# Fitting a minibinder to a RusA family endonuclease

How can a small protein grip a surface that is partly oily and partly charged? At this site on a RusA family endonuclease, a helix displays leucines and a tryptophan among acidic and basic side chains, beside a strand with exposed backbone. Covering nonpolar groups is generally favorable, but polar groups that lose their water need new partners.

The target sequence: MKVFLVIDGEPVGKERPRMNSITKRIYTPNKTRDYEELIKWLYQSKVKYRFTGYIKMTLRCYYSIAKSNSKKIKEQKRNNVLRPNKKPDIDNVVKIIADSLNEIAYKDDTQIVEVVASKYYSDKPRVEVILEDVI

The starting minibinder, 71 residues long: QNYKIEFKLEDGKVKFKVEIDKDVDKDALEQKAFLELLAFARAHGIDKSDLRPEAAELLARIERELERLQQ

Co-folded model of the target and the binder:
């Protein structure tokens, strides 16, 4: 079985909880929490399949191209001559997506036995997620 | 931006106003609308676990507006 999802918007990565300097409480930034909720909602609303076996996860992470870039730089980014060398780190993007789909797409992300993840630039920033059974 | 989505709280219930002006990417619009609903709920102390009916109603409203523009 193969599932394809597209999460619109700039890639977001899993972050360590932060402390509120005033209240001293530990918290996760609102942007990160909302991205996690979006991932859950997308899967639940678009996909009925749940993986019970081994899983391969493929991510294609598309980072925005700055409007201030020269025409030459923008073209190099569009054709991926230039690749994103910036945050979020690709492992943190894998982690936020894998963690968010626990108990939704699969019981536990320990079922994921293979990961392929790549960074690209695009005029349409997004994360493309492919989940497939491993036979 | 080719759309406007406004939220307000009336009698303890979340209400929507959805206006779509031109062609939009349906999937991108739906995802952005969901994020805006979460932000509105947080600003008004509404528990996100209570938002499932509201999220479904918001999506249905967007679908109806997009269908109207195709006619």
């Amino acid at each position: 079985m193969k599932v394809f999802l597209v999460i619109d918007g700039e890639p977001v990565g899993k972050e360590r909880p932060r402390m509120n300097s005033i209240t001293k409480r530990i918290y996760t930034p609102n942007k990160t929490r909302d991205y996690e909720e979006l991932i859950k909602w997308l899967y639940q609303s678009k996909v009925k399949y749940r993986f019970t076996g081994y899983i391969k996860m493929t991510l294609r992470c598309y980072y925005s191209i700055a409007k201030s870039n020269s025409k030459k730089i923008k073209e190099q980014k569009r054709n991926n001559v230039l690749r994103p060398n910036k945050k979020p780190d690709i492992d943190n993007v894998v982690k936020i997506i894998a963690d968010s789909l626990n108990e939704i797409a699969y019981k536990d992300d320990t079922q994921i036995v293979e990961v392929v993840a790549s960074k690209y630039y695009s005029d349409k920033p997004r994360v493309e997620v492919i989940l497939e059974d491993v036979i | 931006q080719n759309y406007k989505i406004e939220f307000k709280l009336e009698d303890g219930k979340v209400k929507f106003k959805v206006e779509i002006d031109k062609d939009v990417d349906k999937d991108a619009l739906e995802q952005k609308a969901f994020l805006e609903l979460l932000a509105f709920a947080r600003a008004h102390g509404i528990d996100k676990s209570d938002l499932r009916p509201e999220a479904a109603e918001l999506l249905a409203r967007i679908e109806r507006e997009l269908e109207r523009l195709q006619q």

At the outset, the binder's first helix presents D27, E30, Q31, F34, L35, L38 and R42 to the target, and its second adds K48 and L59. Each round makes one or more swaps in the binder and compares the result with the running best. All structures here come from a model, and the effects on binding are predictions drawn from them, not measurements.

## Round 1: Q31->Y

What happens when Q31->Y puts an aromatic ring on the first helix? Predicted affinity falls, and the starting design stays. Glutamine hydrogen-bonds to the backbone of target V6 and D8 while nestling against target I7, D8, L38 and L42. Tyrosine keeps only the packing with target D8 and L38, and the binder shifts, perhaps because the ring cannot fit where the amide does.

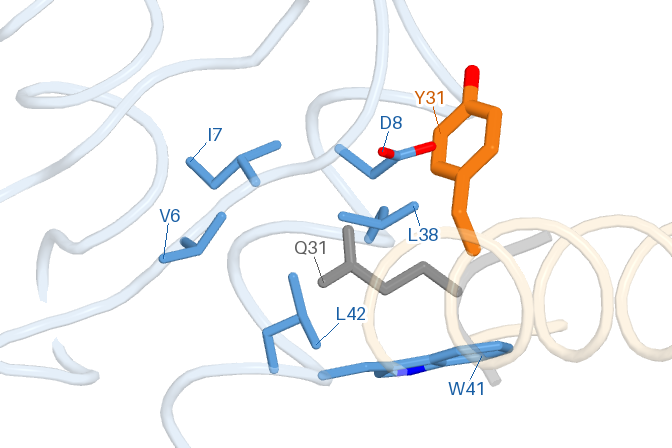
Q31->Y, with the old side chain in gray, the new one in orange, and target V6, I7, D8, L38, W41 and L42 in blue. Here and below, any dashes link polar atoms that lie close in one sampled model; the text goes by what most predictions agree on, which may be fewer bonds.

## Round 2: E30->A

How does trimming the neighboring residue, E30->A, fare? It is predicted to strengthen binding and is carried forward. Glutamate forms a salt bridge with target K46, whereas alanine merely grazes target W41. That bridge may not repay the cost of holding a long, charged side chain near the tryptophan.

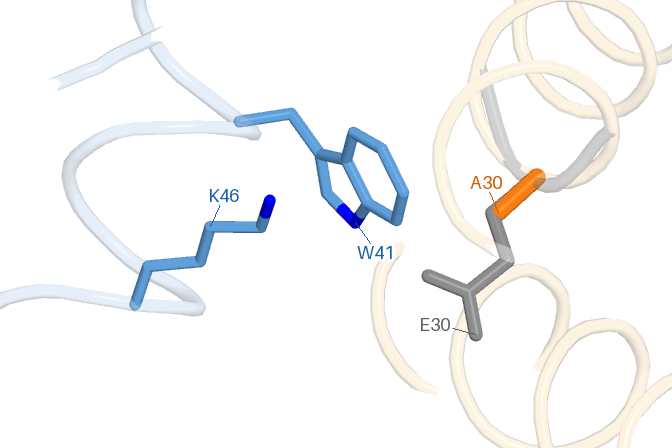
E30->A beside target W41 and K46.

## Round 3: Q31->F, F34->Y, L38->A

What if the first helix takes Q31->F, F34->Y and L38->A together? The design ranks far worse and is dropped. In the running best, Q31 bonds to the target strand, F34 lies against target E37, L38 and W41, and binder L38 meets target D34 and E37. The variant cannot be placed reliably, and this round cannot divide the blame among its swaps.

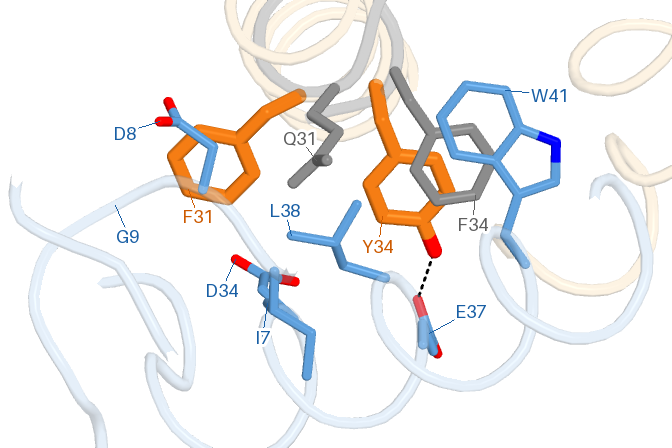
Q31->F and F34->Y near target I7, D8, D34, E37, L38 and W41.

## Round 4: L35->F

Does a larger hydrophobe, L35->F, suit the first helix? Predicted affinity falls steeply, so leucine stays. Both side chains rest against target D34 and L38, but binder Q31 now loses its packing with target I7. The ring may nudge the helix out of position, though the contacts change too little to explain so large a drop.

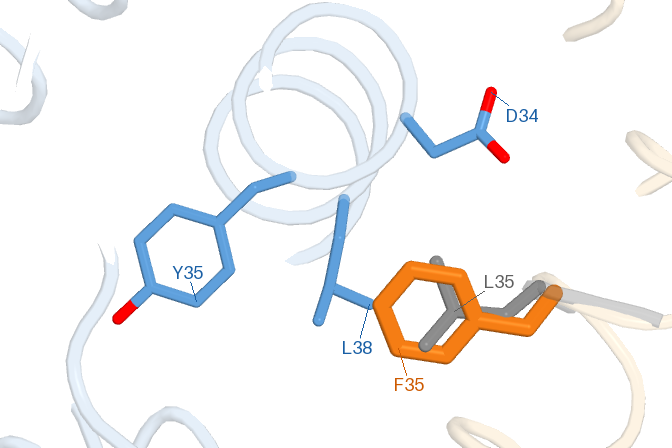
L35->F beside target D34, Y35 and L38.

## Round 5: I20->M, K26->V, E36->Q

What comes of I20->M in the second strand, with K26->V and E36->Q in the first helix? The trio is superior by the score and joins the running best. None of these positions steadily touches the target, before or after, yet binder K32 gains a salt bridge with target D8. The benefit may be indirect, through the binder's fold or charge distribution, and no single swap can claim it.

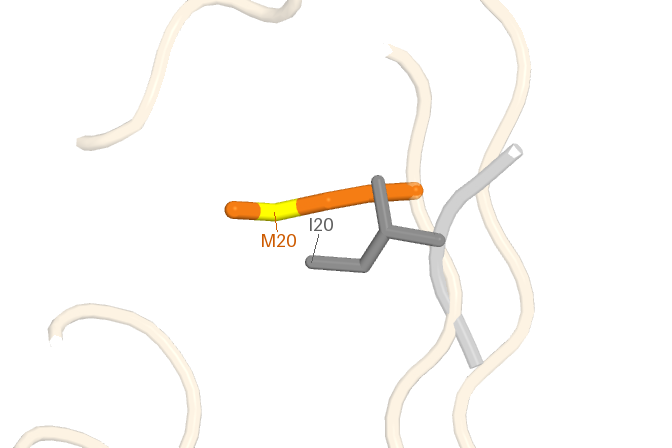
I20->M, with no target residue near enough to be drawn.

## Round 6: L35->W, R42->A, R52->W

Where do L35->W and R42->A lead when joined by R52->W on the second helix? They are predicted to weaken binding greatly, and none is kept. Beforehand, L35 covers target D34 and L38, R52 brushes target Q44, and R42 touches target N30 and pairs with target D34, despite the like charge of target R33 nearby. Afterward no dependable arrangement emerges, leaving the cause unresolved.

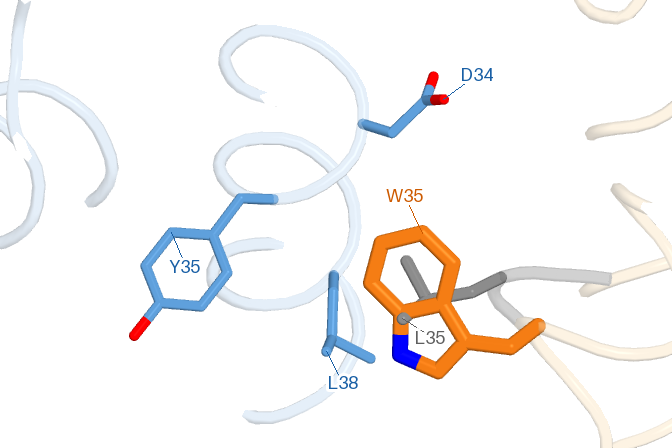
L35->W near target D34, Y35 and L38.

## Round 7: L58->I

What does moving a methyl group, L58->I, do on the second helix? Predicted affinity rises, giving a new running best. Leucine has no lasting contact with the target, but isoleucine leans on target W41. Binder A55 trades packing against that tryptophan for a backbone hydrogen bond to it, and binder K48 settles against target E37. Branching nearer the backbone seems to fit this helix more closely to the indole ring.

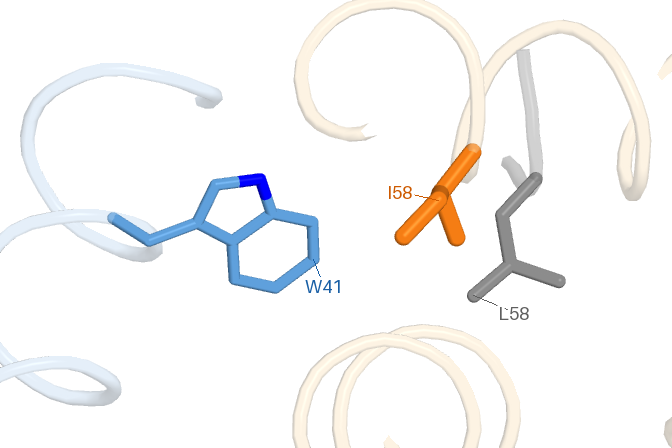
L58->I beside target W41.

## Round 8: Q31->V

Would a compact, branched side chain serve at position 31, as Q31->V? This variant is far inferior by the score, so glutamine remains. The model finds no convincing way to dock it. Valine has no amide to offer the backbone of target V6 and D8, and is probably too short to reproduce glutamine's packing.

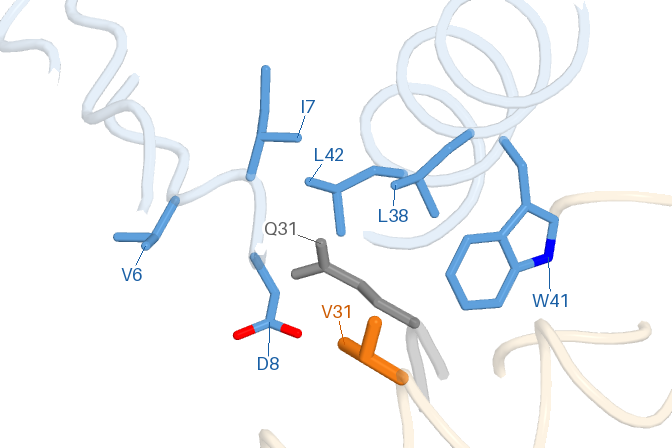
Q31->V laid onto the earlier design's pose, with target V6, I7, D8, L38, W41 and L42.

## Round 9: F34->W

How about exchanging one aromatic residue for another, F34->W? The design is predicted to bind far worse and is set aside. Tryptophan retains phenylalanine's packing with target E37, L38 and W41, and even adds a hydrogen bond to the backbone of target E37. These contacts do not explain the loss, although strain from the larger ring is one possibility.

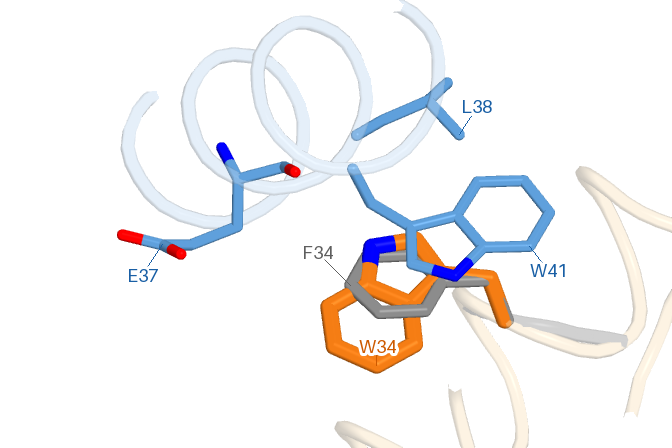
F34->W among target E37, L38 and W41.

## Round 10: F34->E, R42->Y, A55->F

What follows from changing both helices with F34->E, R42->Y and A55->F? Predicted affinity falls sharply, and the running best stands. The swaps remove the ring beside target L38 and W41, take away the charge paired with target D34, and enlarge the residue whose backbone bonds to target W41. Any of these could hurt, but the new complex is too uncertain to say which does.

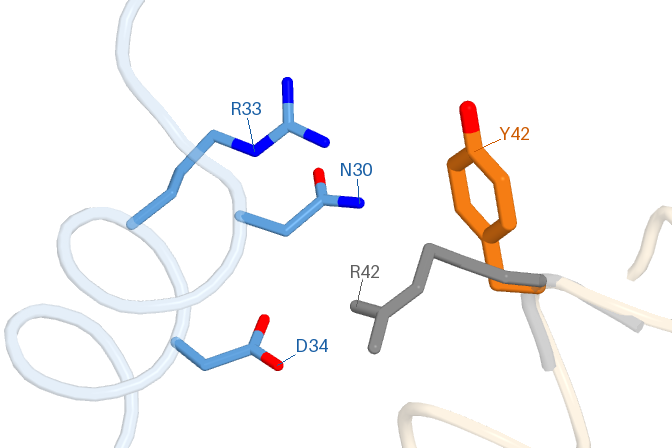
R42->Y laid onto the earlier design's pose, near target N30, R33 and D34.

## Round 11: D27->Q, F34->I, K48->N

Is the binder better off with D27->Q, F34->I and K48->N? It ranks far worse, so the swaps are discarded. Previously D27 pairs with target K46, F34 spans target E37, L38 and W41, and K48 lies along target E37. The replacements yield no trustworthy placement. Losing the flat ring or the charge pair may matter, but their effects are entangled here.

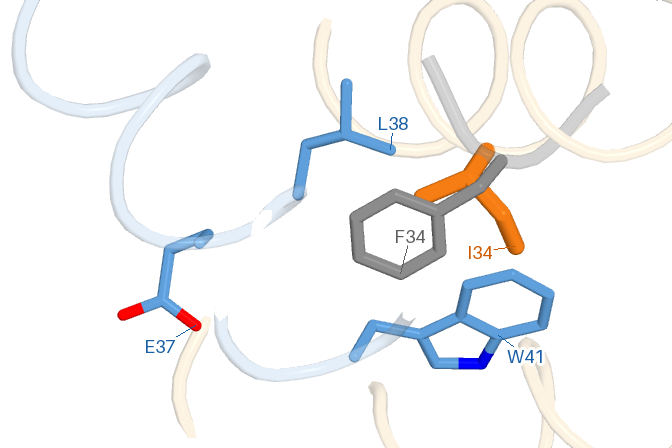
F34->I with target E37, L38 and W41.

## Round 12: D27->W, L35->R, L38->K

And what of D27->W, L35->R and L38->K, all along the first helix? The combination is predicted to bind much worse and goes no further. It gives up the aspartate paired with target K46 and the leucines resting on target D34. New positive charges might seem suited to that acidic residue, but the binder's position becomes uncertain, so no new pairing can be established.

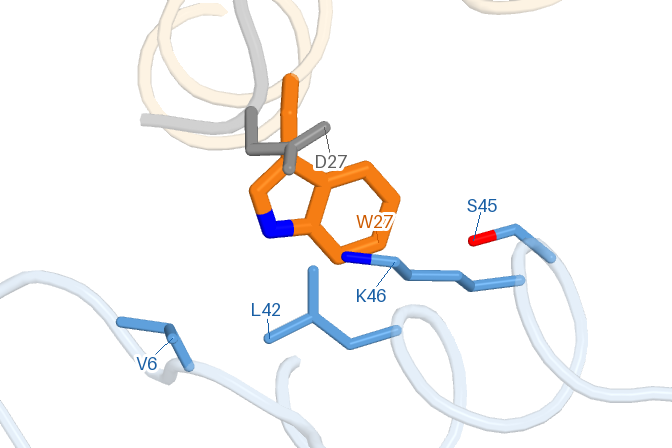
D27->W near target V6, L42, S45 and K46.

## Round 13: A55->R

How does the second helix respond to a long, basic side chain, A55->R? The swap is predicted to weaken binding, and alanine is retained. The backbone hydrogen bond to target W41 survives, while binder K48 switches from packing against target E37 to a salt bridge with it. Arginine itself finds no new partner, so it may add bulk and charge for no return.

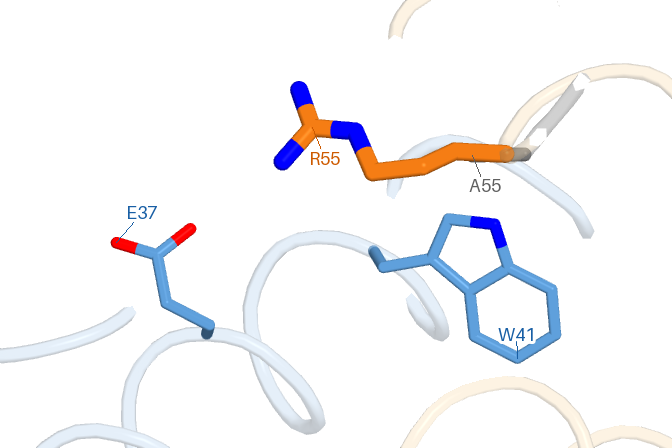
A55->R near target E37 and W41.

## Round 14: K48->S

What is the effect of shortening that lysine, K48->S? Predicted affinity is about unchanged, and the running best keeps lysine. Serine gives up the packing against target E37 and makes no steady contact in its place, which suggests that this packing contributes little.

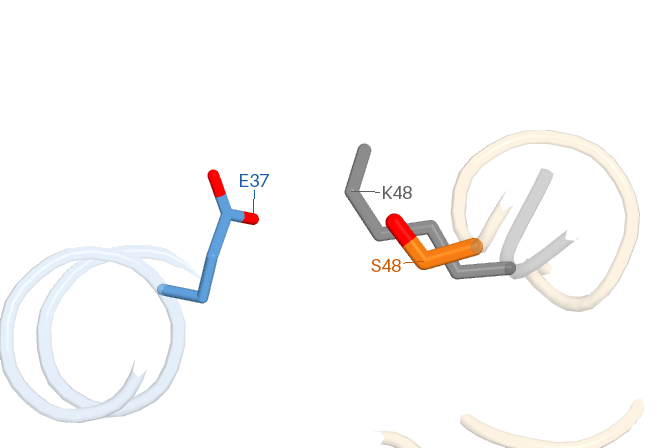
K48->S with target E37.

## Round 15: Q31->E

Can an acid stand in for an amide of similar shape, Q31->E? The result is inferior by the score and is not adopted. Glutamate preserves the packing and the hydrogen bond to the backbone of target D8, but loses the bond to target V6 and brings negative charge close to target D8. Binder K32 also loses its bridge to that aspartate, and binder L35 its contact with target L38. A missing hydrogen-bond donor and charge repulsion are plausible causes.

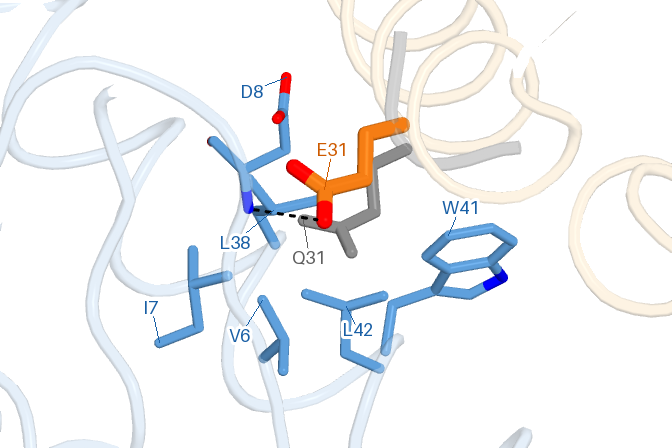
Q31->E among target V6, I7, D8, L38, W41 and L42.

## Round 16: L35->I

Does different branching, L35->I, matter on the first helix? The two designs rank about level, and leucine stays. Isoleucine meets the same target residues, D34 and L38. Considered alongside the phenylalanine variant, this suggests that modest size matters more here than the exact branch point.

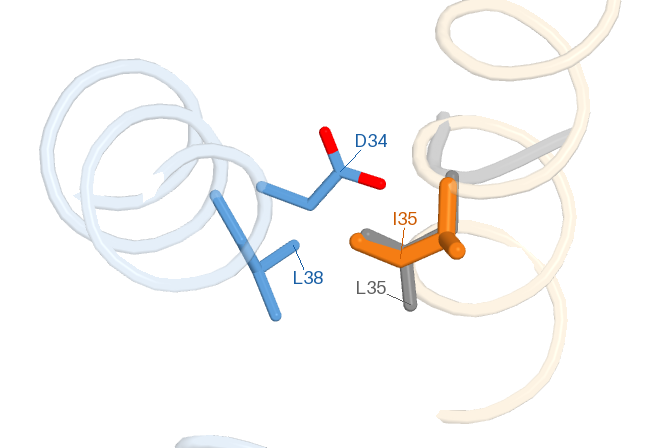
L35->I beside target D34 and L38.

## Round 17: I58->F

What does an aromatic ring bring to the second helix, with I58->F? Predicted affinity falls a long way, so isoleucine holds its place. Phenylalanine fails to maintain the contact with target W41, and the backbone hydrogen bond from binder A55 to that residue disappears. Binder K48 gains a salt bridge to target E37, but this apparently cannot offset a poorer fit around the tryptophan.

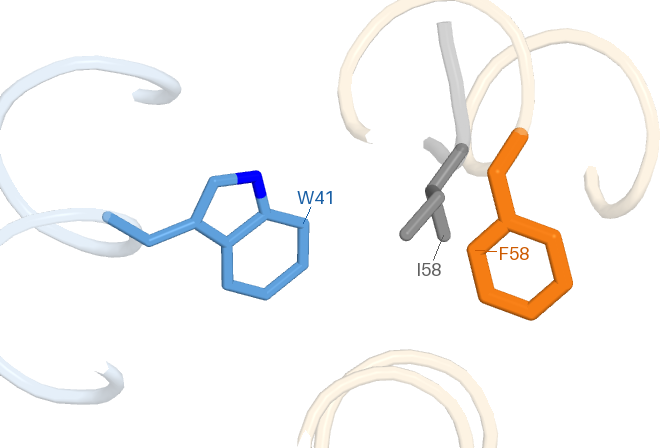
I58->F with target W41.

## Round 18: Q31->F

How does Q31->F behave on its own? It ranks far worse, leaving the running best unchanged. The model cannot settle on a bound arrangement, and phenylalanine has no polar group to replace glutamine's bonds to the target strand. This swap alone could account for the drop in round 3, though that does not clear its companions.

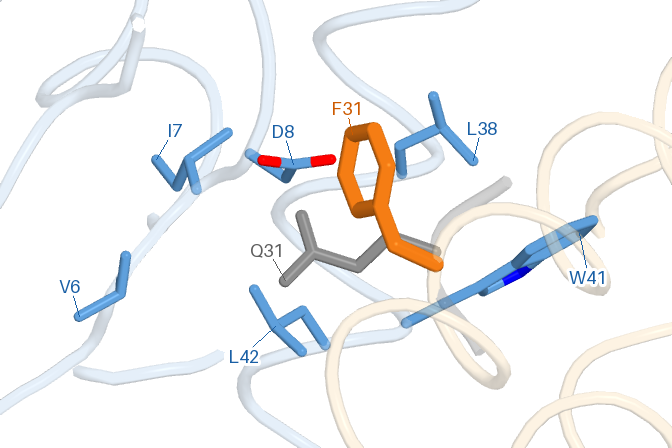
Q31->F near target V6, I7, D8, L38, W41 and L42.

## Round 19: A30->F

What if position 30 grows again, this time through A30->F? The design is predicted to bind worse, and alanine stays. Phenylalanine presses against target W41 where alanine only skims it, but binder A55 loses its backbone hydrogen bond to the same residue. Added contact from one helix may disturb how the other meets the tryptophan.

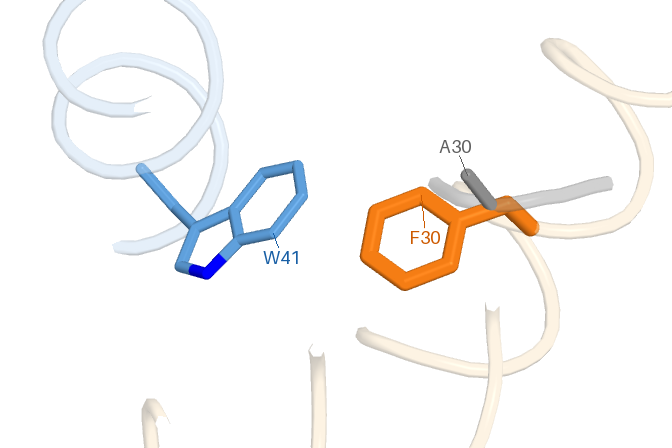
A30->F beside target W41.

## What does this target want from a binder?

The overall best is the design from round 7, which carries I20->M, K26->V, E30->A, E36->Q and L58->I. It ranks far better than the start, and its interface is predicted with confidence.

Its sequence: QNYKIEFKLEDGKVKFKVEMDKDVDVDALAQKAFLQLLAFARAHGIDKSDLRPEAAEILARIERELERLQQ

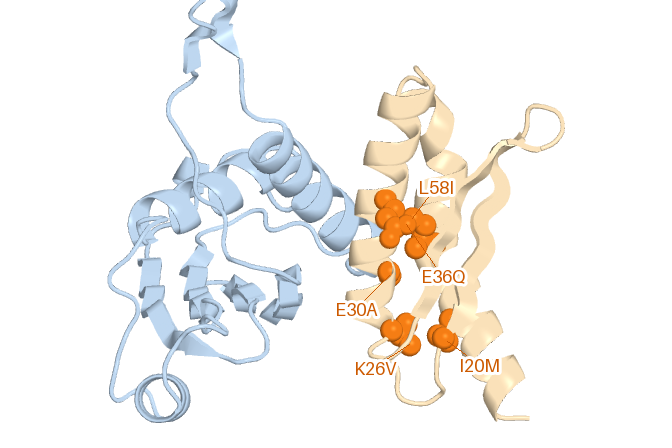
The whole final complex, with the target in pale blue, the binder in pale orange, and side chains that differ from the start as orange spheres.

The predictions favor glutamine at binder position 31, where a neutral amide can both donate and accept hydrogen bonds at the backbone of target V6 and D8. Along the target helix, they favor phenylalanine at binder position 34 and leucine or isoleucine at 35. Around target W41, the preferred binder residues are isoleucine at 58 and small alanines at 30 and 55, with the backbone of A55 bonding to the tryptophan.

Salt bridges border this core, joining binder D25, D27, K32 and R42 to target K124, K46, D8 and D34, respectively. No round isolates their individual worth, or that of binder L38, while binder K48 appears replaceable.

The predictions argue against replacing the amide at binder position 31, enlarging the ring at 34, placing aromatic rings at 30, 35 or 58, or putting arginine at 55. They favor side chains that fit the available space and preserve the hydrogen bonds to the target's strand and tryptophan, even when a larger residue offers an extra contact.